Editing an antibody against a DUF411 domain

The surface this antibody covers is mostly loop, with a little helix and strand, and it mixes small polar side chains with hydrophobic and charged ones. It belongs to a DUF411 domain-containing protein from Arcobacteraceae.

The target sequence: MKKLIFISVFASFLSAQNSMMQIYKPVTGTCPQDWIKEMTKEVKEVNVVSLMNVKNLKKEIGIPKEIQSCNTSIIDDYVFEGNVPARAIKDFFKRKPKNAIGLSLPAYENEKSPKTVFVLFEDKTYKIFGKY

The starting antibody Fv: VH: EVQLVQSGAEVKKPGASVKVSCKASGYTFTDAAIHWVRQAPGQGLEWIGGISPENGFTFYRRKFQGRVTMTADTSTSTVYMELSSLRSEDTAVYYCARLTLSDEAFAYWGQGTLVTVSS VL: DVQVTQSPSSLSASVGDRVTITCRSSESIDDSDEDSYVSWYLHKPGKAPQLLIYEDYLLYSGVPDRFSGSGSGTDFTLTISSLQPEDFATYYCQQQRGLIATFGQGTKVEIK

Co-folded model of the target and the binder:
């Protein structure tokens, strides 16, 4: 009884490997193919949707302009704005910070090392999640 | 460093076509759209259109629809803009430009190509 | 097509002056105030345009903080808090709407 419950809880903490990732990108946008290929190693399936107006999606989600990027992705109702490093996504699902709706790697972070990843909360505030 | 290098100046007669090239370097060519902007003598900047090299998707300002064709050659990382049925008012400096990584503004510009249309 | 109008068309100013340039768009049908995307460029003869401000108020990398952008909806403003000798140029606003970019007619900032 306790062993079976513990195993189930453990499996749900470990990764998004059994989940689908929906990637929304602009038809004209700068969305590096290498990052998309990296995501295919992290989830069960990657589905890419090109939109004429990705900015409307970001507004509906409530992603602050200061931390926006090119693409917007969804895994299990969590939002991943920009080319969020795979390790950051794994860490997010291990920890699942209270009231968090996802992570962001802002566009200006794409060429930095280390990259500063932000956590976005339900109240649309954000703070540093980690450096990767 | 991102660089956009354009082909040299052209002199054309009315009714002819011109094809201007824009060679990109310093980034993955298929990651970003290339746009074209012109400036006629004594005038402001005028956007023409753009192309996504990833899939060849083109989008043109209505004024130029039917006269402009943009193409991309991924093997040479080069975009081409061809403008047909030239008129004297097409005399301008033609710039290629690339958006920021978030598709928000033209951060990178070519050096410009003067196209002169005269009899 | 959207028309974008800058004001003034030209101005004369001295080093150290505060300069304000406005940019108005003729349409906002599919745009809300939060969806308007305005960028600002500096352009000198014989050179390519230089990006200053994007997304209405965000300062582009390497641009001095004497430049600032503000506004929403159809009305946008570029401010130069203390004009420097290198700032005498023509300034363009550019509105993005969907895939279409539209430039204002330009504002020439000249030395007094």
């Amino acid at each position: 009884m306790k062993k079976l419950i513990f195993i189930s809880v453990f499996a749900s903490f470990l990764s998004a490997q059994n989940s689908m990732m929906q990637i929304y990108k602009p038809v004209t946008g700068t969305c590096p193919q290498d990052w998309i290929k990296e995501m295919t190693k992290e989830v069960k399936e990657v589905n890419v949707v090109s939109l004429m107006n990705v900015k409307n999606l970001k507004k509906e989600i409530g992603i602050p302009k200061e931390i926006q990027s090119c693409n917007t992705s969804i895994i299990d109702d969590y939002v991943f704005e920009g080319n969020v490093p795979a390790r950051a996504i794994k860490d997010f699902f291990k920890r699942k910070p209270k009231n968090a709706i996802g992570l962001s790697l802002p566009a200006y972070e794409n060429e930095k090392s280390p990259k500063t990843v932000f956590v976005l909360f339900e109240d649309k505030t954000y703070k540093i999640f980690g450096k990767y | 460093e991102v660089q956009l290098v354009q082909s040299g100046a052209e002199v054309k007669k009315p009714g002819a076509s011109v094809k201007v090239s824009c060679k990109a370097s310093g980034y993955t060519f298929t990651d970003a759209a290339i746009h074209w902007v012109r400036q006629a003598p004594g005038q402001g900047l005028e956007w023409i259109g753009g192309i996504s090299p990833e899939n060849g998707f083109t989008f043109y300002r209505r004024k130029f629809q039917g006269r402009v064709t943009m193409t991309a050659d991924t093997s040479t990382s080069t975009v081409y803009m061809e403008l047909s049925s030239l008129r004297s008012e097409d005399t301008a400096v033609y710039y290629c430009a690339r958006l920021t990584l978030s598709d928000e503004a033209f951060a990178y510009w070519g050096q410009g190509t003067l196209v002169t249309v005269s009899s | 097509d959207v028309q974008v109008t800058q004001s003034p068309s030209s101005l004369s100013a001295s080093v150290g002056d505060r300069v304000t340039i406005t940019c108005r768009s003729s349409e906002s049908i599919d745009d809300s105030d939060e969806d308007s995307y305005v960028s600002w460029y500096l352009h000198k003869p014989g050179k390519a345009p230089q990006l200053l401000i994007y997304e209405d108020y965000l300062l582009y990398s390497g641009v001095p903080d004497r430049f600032s952008g503000s506004g929403s909806g159809t009305d946008f403003t570029l401010t130069i808090s203390s004009l420097q000798p290198e700032d005498f140029a023509t300034y363009y606003c550019q509105q993005q709407r969907g895939l279409i970019a539209t430039f204002g007619q330009g504002t020439k900032v000249e030395i007094k």

The site takes in target K25, the stretches V27 to Q33, M52 to N56, Q68 to C70 and A107 to E109, plus K65 and N83. Antibody residues are marked HC (heavy chain) or LC (light chain), and numbering runs sequentially along each chain. Every structure and binding effect here is computed, and none is measured. Each step edits the current lead, the best design so far.

Step 1. The edits are HC L101M in CDR-H3 and LC Q96I in CDR-L3. The starting antibody has no reliable placement on the target, so the old contacts are unknown. The variant is predicted to bind less tightly than the start, which remains the current lead. It cannot be placed reliably either, leaving the loss unexplained.

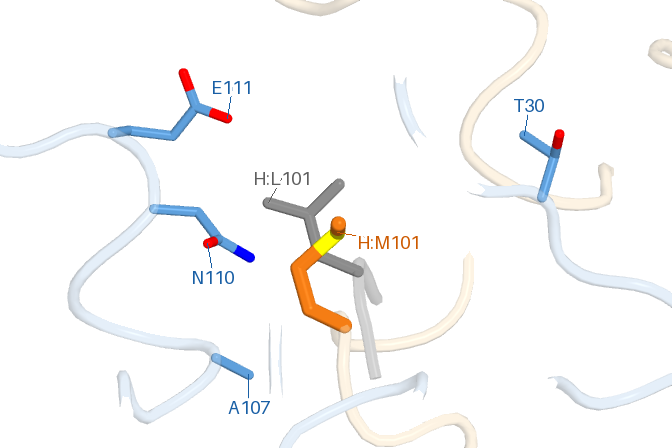
HC L101M with target T30, A107, N110 and E111, showing the old side chain in gray, the new one in orange and target residues in blue. Dashes in these pictures mark polar contacts in a single prediction; some don't hold up in repeat predictions, and the text doesn't count them.

Step 2. HC A33Q, HC F59N and HC D103W alter each heavy-chain CDR, alongside LC D35S in CDR-L1. The old contacts are again unknown. The model suggests that affinity falls, and the edits are dropped. With no trustworthy binding geometry, there are no contacts to say why.

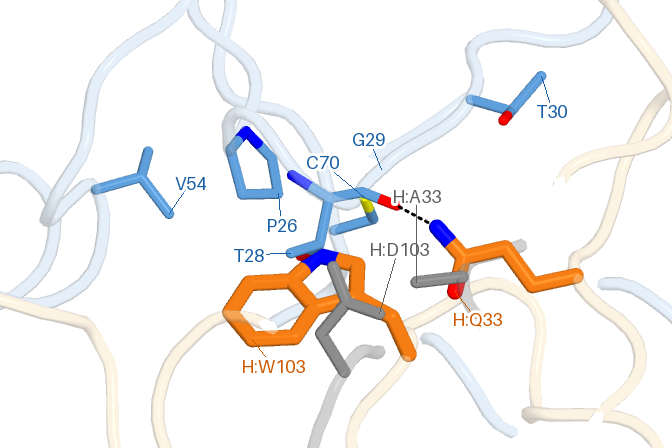
HC D103W and HC A33Q with target P26, T28, G29, T30, V54 and C70.

Step 3. HC S102I in CDR-H3 comes with LC Y57D in CDR-L2 and LC R97K and LC G98Q in CDR-L3, all made on the unplaced start. The predicted verdict is stabilizing for binding, and this becomes the current lead. A defined complex appears: HC I102 rests against target S69, and LC D57 forms a salt bridge with target K65. Neither new CDR-L3 residue keeps a contact. The added packing and charge pairing plausibly anchor the antibody, though no edit is tested alone.

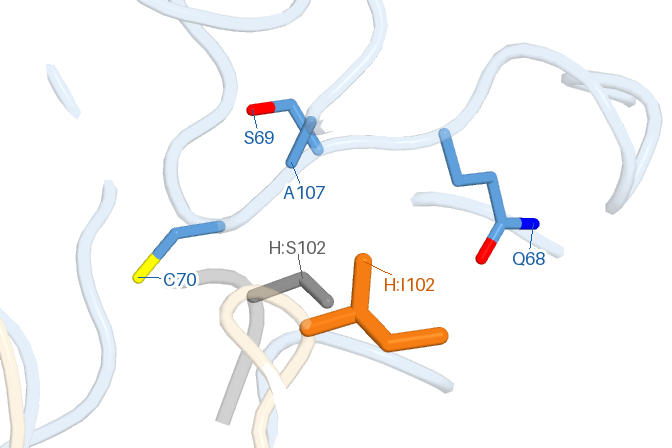
HC S102I with target Q68, S69, C70 and A107.

Step 4. HC T100I and HC L101M change CDR-H3 neighbors that both lie against target E109, with the leucine's backbone also hydrogen-bonding to it. The variant is predicted to bind about as tightly as the current lead and is not kept. HC I100 only grazes target A107, HC M101 meets target P32, and LC L58 gains contact with target K65, while HC Y108 loses its hydrogen bond to target E109. Gains and losses may cancel.

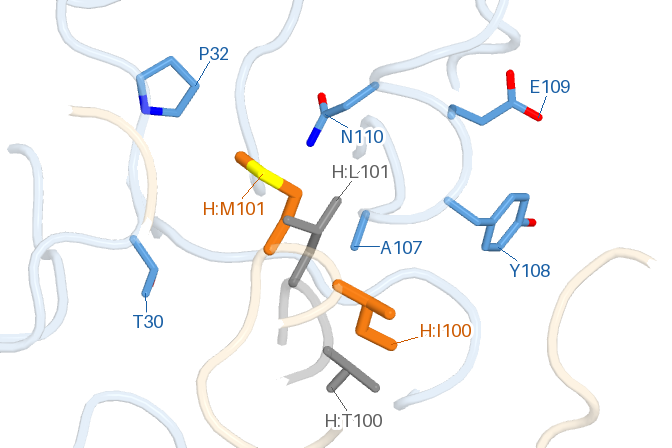
HC L101M and HC T100I with target T30, P32 and A107 to N110.

Step 5. HC D31A replaces a CDR-H1 aspartate that brushes target T30 and P32, and LC Q98V replaces a glutamine with no lasting contact. Modelled affinity ends up lower, so the current lead stands. The antibody no longer settles into a reliable position. Both edits remove polar groups, but such faint original contacts do not explain the loss.

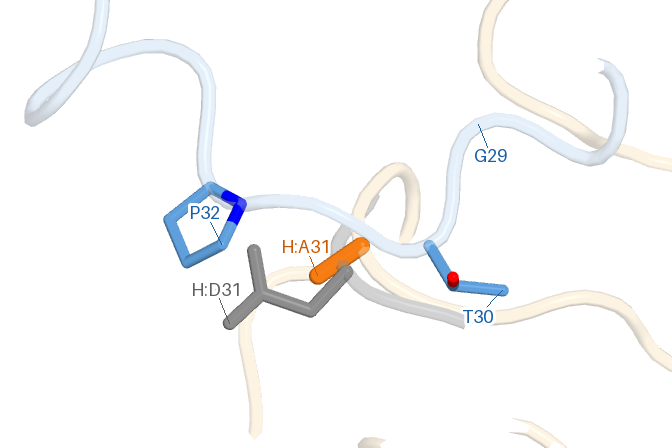
HC D31A with target G29, T30 and P32.

Step 6. HC L99P is paired with HC L101M in CDR-H3. HC L99 has no consistent target partner, while HC L101 sits against target E109 and bonds to it through the backbone. The pair is computed to stabilize binding and is carried forward. HC M101 now touches target P32 and makes a backbone-to-backbone hydrogen bond with target C70. The proline makes no stable contact, but its rigid ring may reshape the loop. HC L101M has now appeared in worse, unchanged and better variants, so any benefit seems to depend on its companions.

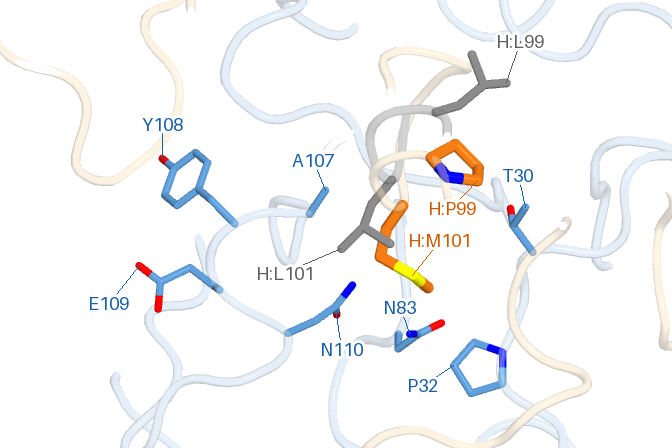
HC L101M and HC L99P with target T30, P32, N83 and A107 to N110.

Step 7. The edits are HC D31Y and, in CDR-L2, LC E55D. HC D31 now nestles against target C31 and P32 and hydrogen-bonds to the backbones of target C31 and Q33. LC E55 pairs with target K55, and its backbone bonds to target K65. The variant is expected to bind about as tightly as the current lead, which stays. HC Y31 leans on target T30 and P32 without those hydrogen bonds, while LC D55 adds a salt bridge to target K65. One change may offset the other.

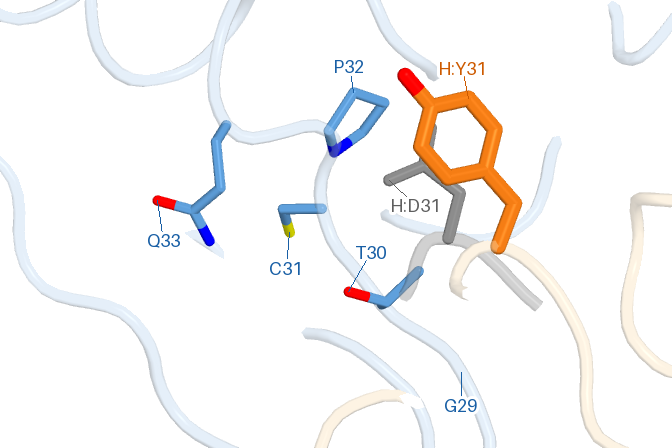
HC D31Y with target G29 to Q33.

Step 8. HC Y108R replaces a tyrosine at the end of CDR-H3 that has no persistent contact in the current lead. The model leaves affinity roughly where it was, and the edit is set aside. The arginine hydrogen-bonds to target N110, perhaps gaining too little to repay the cost of ordering a flexible, well-hydrated side chain.

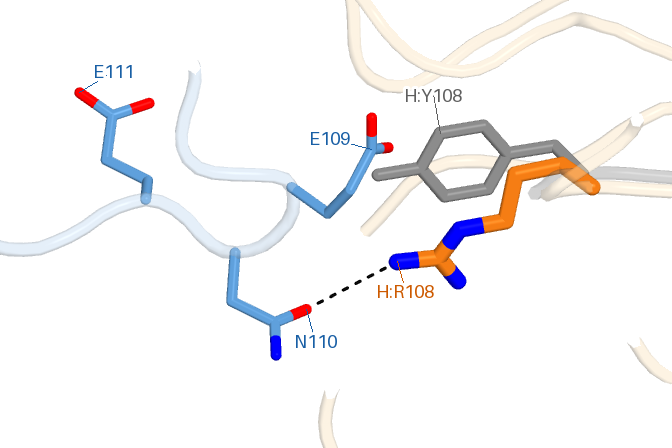
HC Y108R with target E109, N110 and E111.

Step 9. HC F106T swaps a CDR-H3 aromatic with no regular target contact for a small polar residue. The predicted effect on binding is stabilizing, giving a new current lead. The threonine does not engage the target either, yet target T30 gains a hydrogen bond from the HC A33 backbone and packing from HC P99 and HC M101. The benefit is probably indirect, with reduced bulk letting the loops settle around that target residue.

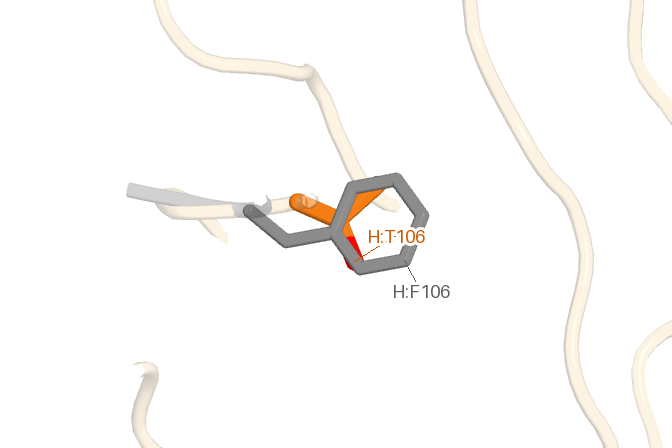
HC F106T, with no target residue near enough to draw.

Step 10. HC M101A and HC E104Y both fall in CDR-H3. The methionine touches target T30, C31, P32 and E109, and the glutamate lies against target T28 and T30, hydrogen-bonding to both. The variant is predicted to bind less tightly than the current lead and is discarded. HC A101 reaches only target A107, HC Y104 finds no stable partner, and HC A33 and HC S52 lose their holds on target T30 and T28. New contacts from HC E54 to target Q33 and LC L58 to target E66 apparently cannot replace the grip on these threonines.

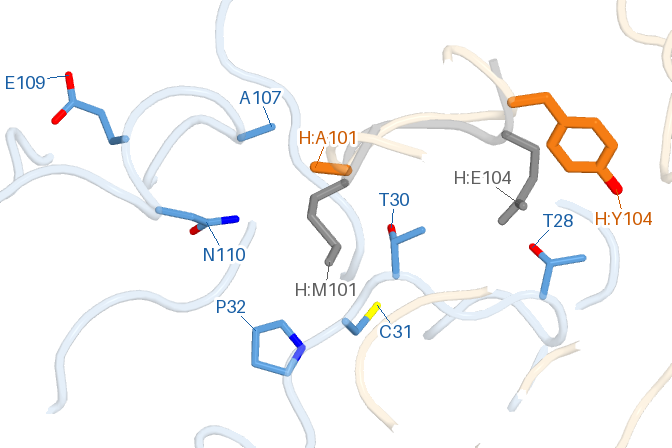
HC M101A and HC E104Y with target T28, T30, C31, P32, A107 and E109.

Step 11. HC A33M and HC E104S join LC E34S and LC Y37E in CDR-L1. Beforehand, the HC A33 backbone bonds to target T30, HC E104 holds target T28 and T30, and LC E34 and LC Y37 touch target K59 and K55 respectively. The model suggests far lower affinity, and nothing is kept. HC M33 meets target T28 and LC S34 bonds to target N56, but HC S104 and LC E37 merely skim target K55. HC D31 loses its hydrogen bonds to target C31 and Q33, and HC E54 its salt bridge to target K25. The heavy chain may have shifted, though no single edit can be blamed.

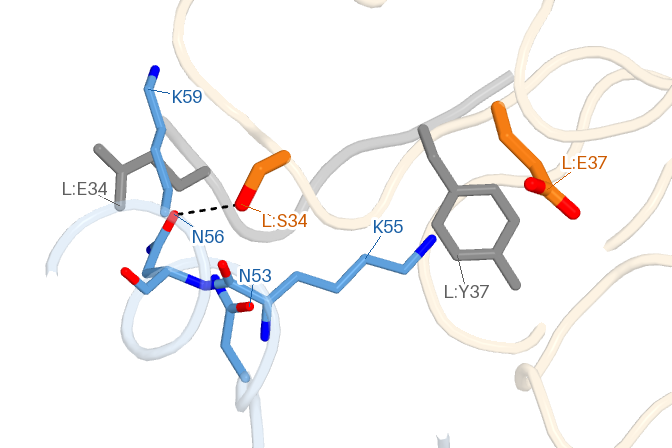
LC E34S and LC Y37E with target N53, K55, N56 and K59.

Step 12. HC M101A shortens the side chain touching target T30, C31, P32 and E109, while LC A101G trims a CDR-L3 residue with no lasting contact. The computed verdict is destabilizing for binding, so the current lead stays. HC A101 contacts target A107 and bonds through its backbone to target E109, but target T30 loses hydrogen bonds from HC A33 and HC E104 and packing from HC P99. Together with step 10, this suggests that methionine supports the surrounding network, although neither step isolates it.

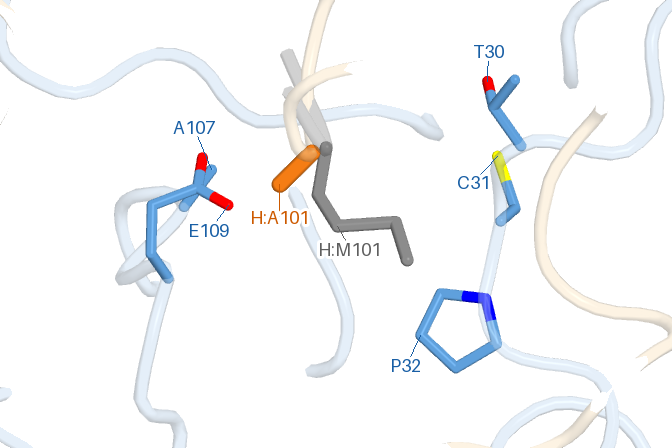
HC M101A with target T30, C31, P32, A107 and E109.

Step 13. HC A32F enlarges a CDR-H1 alanine that just reaches target G29 and T30. The variant is predicted to bind more tightly than the current lead and replaces it. The ring lies against target T30, while HC M101 leaves that residue and gains target A107. LC D35 adds hydrogen bonds to the backbones of target V54 and K55, as LC Y37 loses contact with the latter. Phenylalanine likely fills space that alanine leaves open.

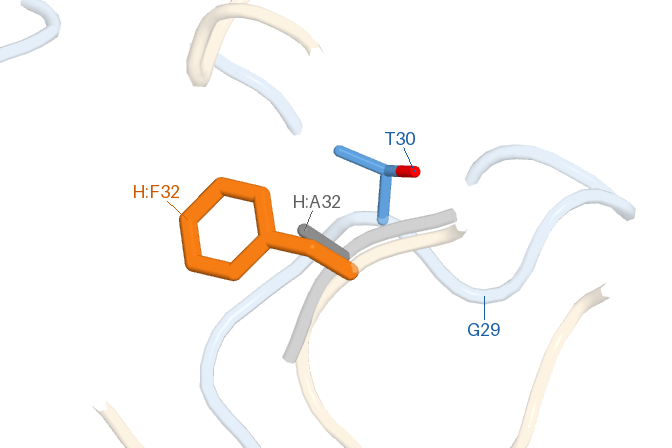
HC A32F with target G29 and T30.

Step 14. The edits are HC R98K and HC I102R in CDR-H3, LC D56E in CDR-L2 and LC L99G in CDR-L3. In that order, the old residues form a salt bridge with target E109, touch target Q68 and S69, graze target K65, and cover target V27 and M52. Modelled affinity drops, and the edits are rejected. HC R102 bonds to the backbones of target K65 and Q68, and LC E56 pairs with target K65. However, HC K98 loses the salt bridge and LC G99 only brushes target T28. The lost charge pair and hydrophobic cover, with fewer CDR-H1 packing contacts, may outweigh the gains.

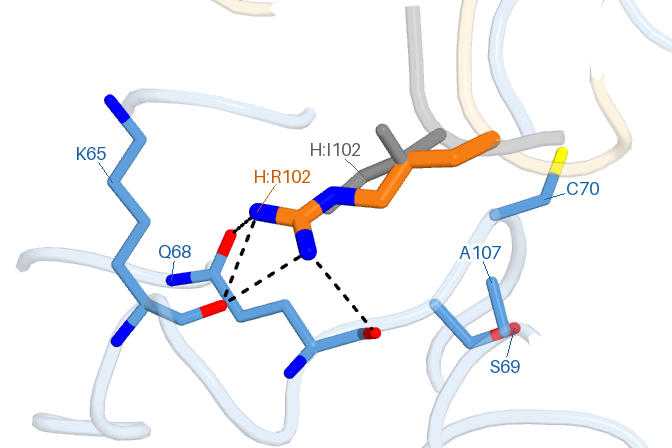
HC I102R with target K65, Q68, S69, C70 and A107.

The best design comes from step 13 and carries HC A32F, L99P, L101M, S102I and F106T with LC Y57D, R97K and G98Q. It is predicted to bind far better than the start, with moderate confidence in the modelled interface.

Its sequence: VH: EVQLVQSGAEVKKPGASVKVSCKASGYTFTDFAIHWVRQAPGQGLEWIGGISPENGFTFYRRKFQGRVTMTADTSTSTVYMELSSLRSEDTAVYYCARPTMIDEATAYWGQGTLVTVSS VL: DVQVTQSPSSLSASVGDRVTITCRSSESIDDSDEDSYVSWYLHKPGKAPQLLIYEDDLLYSGVPDRFSGSGSGTDFTLTISSLQPEDFATYYCQQQKQLIATFGQGTKVEIK

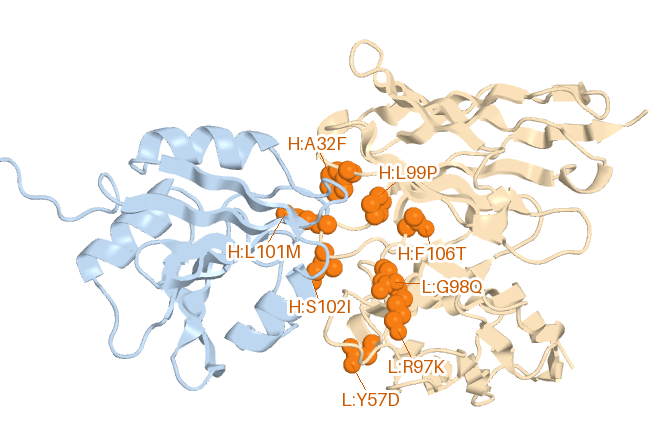
The whole final complex, with the target pale blue, the antibody pale orange and side chains that differ from the start as orange spheres.

What does this target want? The predictions favor a close fit around target T28 to P32: an aromatic ring at HC 32, a long, flexible hydrophobic side chain at HC 101, and a glutamate at HC 104 to accept hydrogen bonds from the threonines. HC D31 and HC A33 add backbone hydrogen bonds. Proline at HC 99 and the smaller threonine at HC 106 may help by shaping CDR-H3.

Around that center, the favored design matches charges, with HC E54, LC E55 and LC D57 facing target K25, K55 and K65, and HC R98 facing target E109. LC D35 hydrogen-bonds along the target backbone at V54 to N56. Aliphatic side chains at HC 102 and LC 99 cover target Q68 and S69, and target V27 and M52, respectively.

The predictions disfavor combinations that shrink HC 101 to alanine, replace HC E104, or give up the HC R98 salt bridge and LC L99 packing. In those variants, new polar contacts elsewhere do not restore the predicted affinity.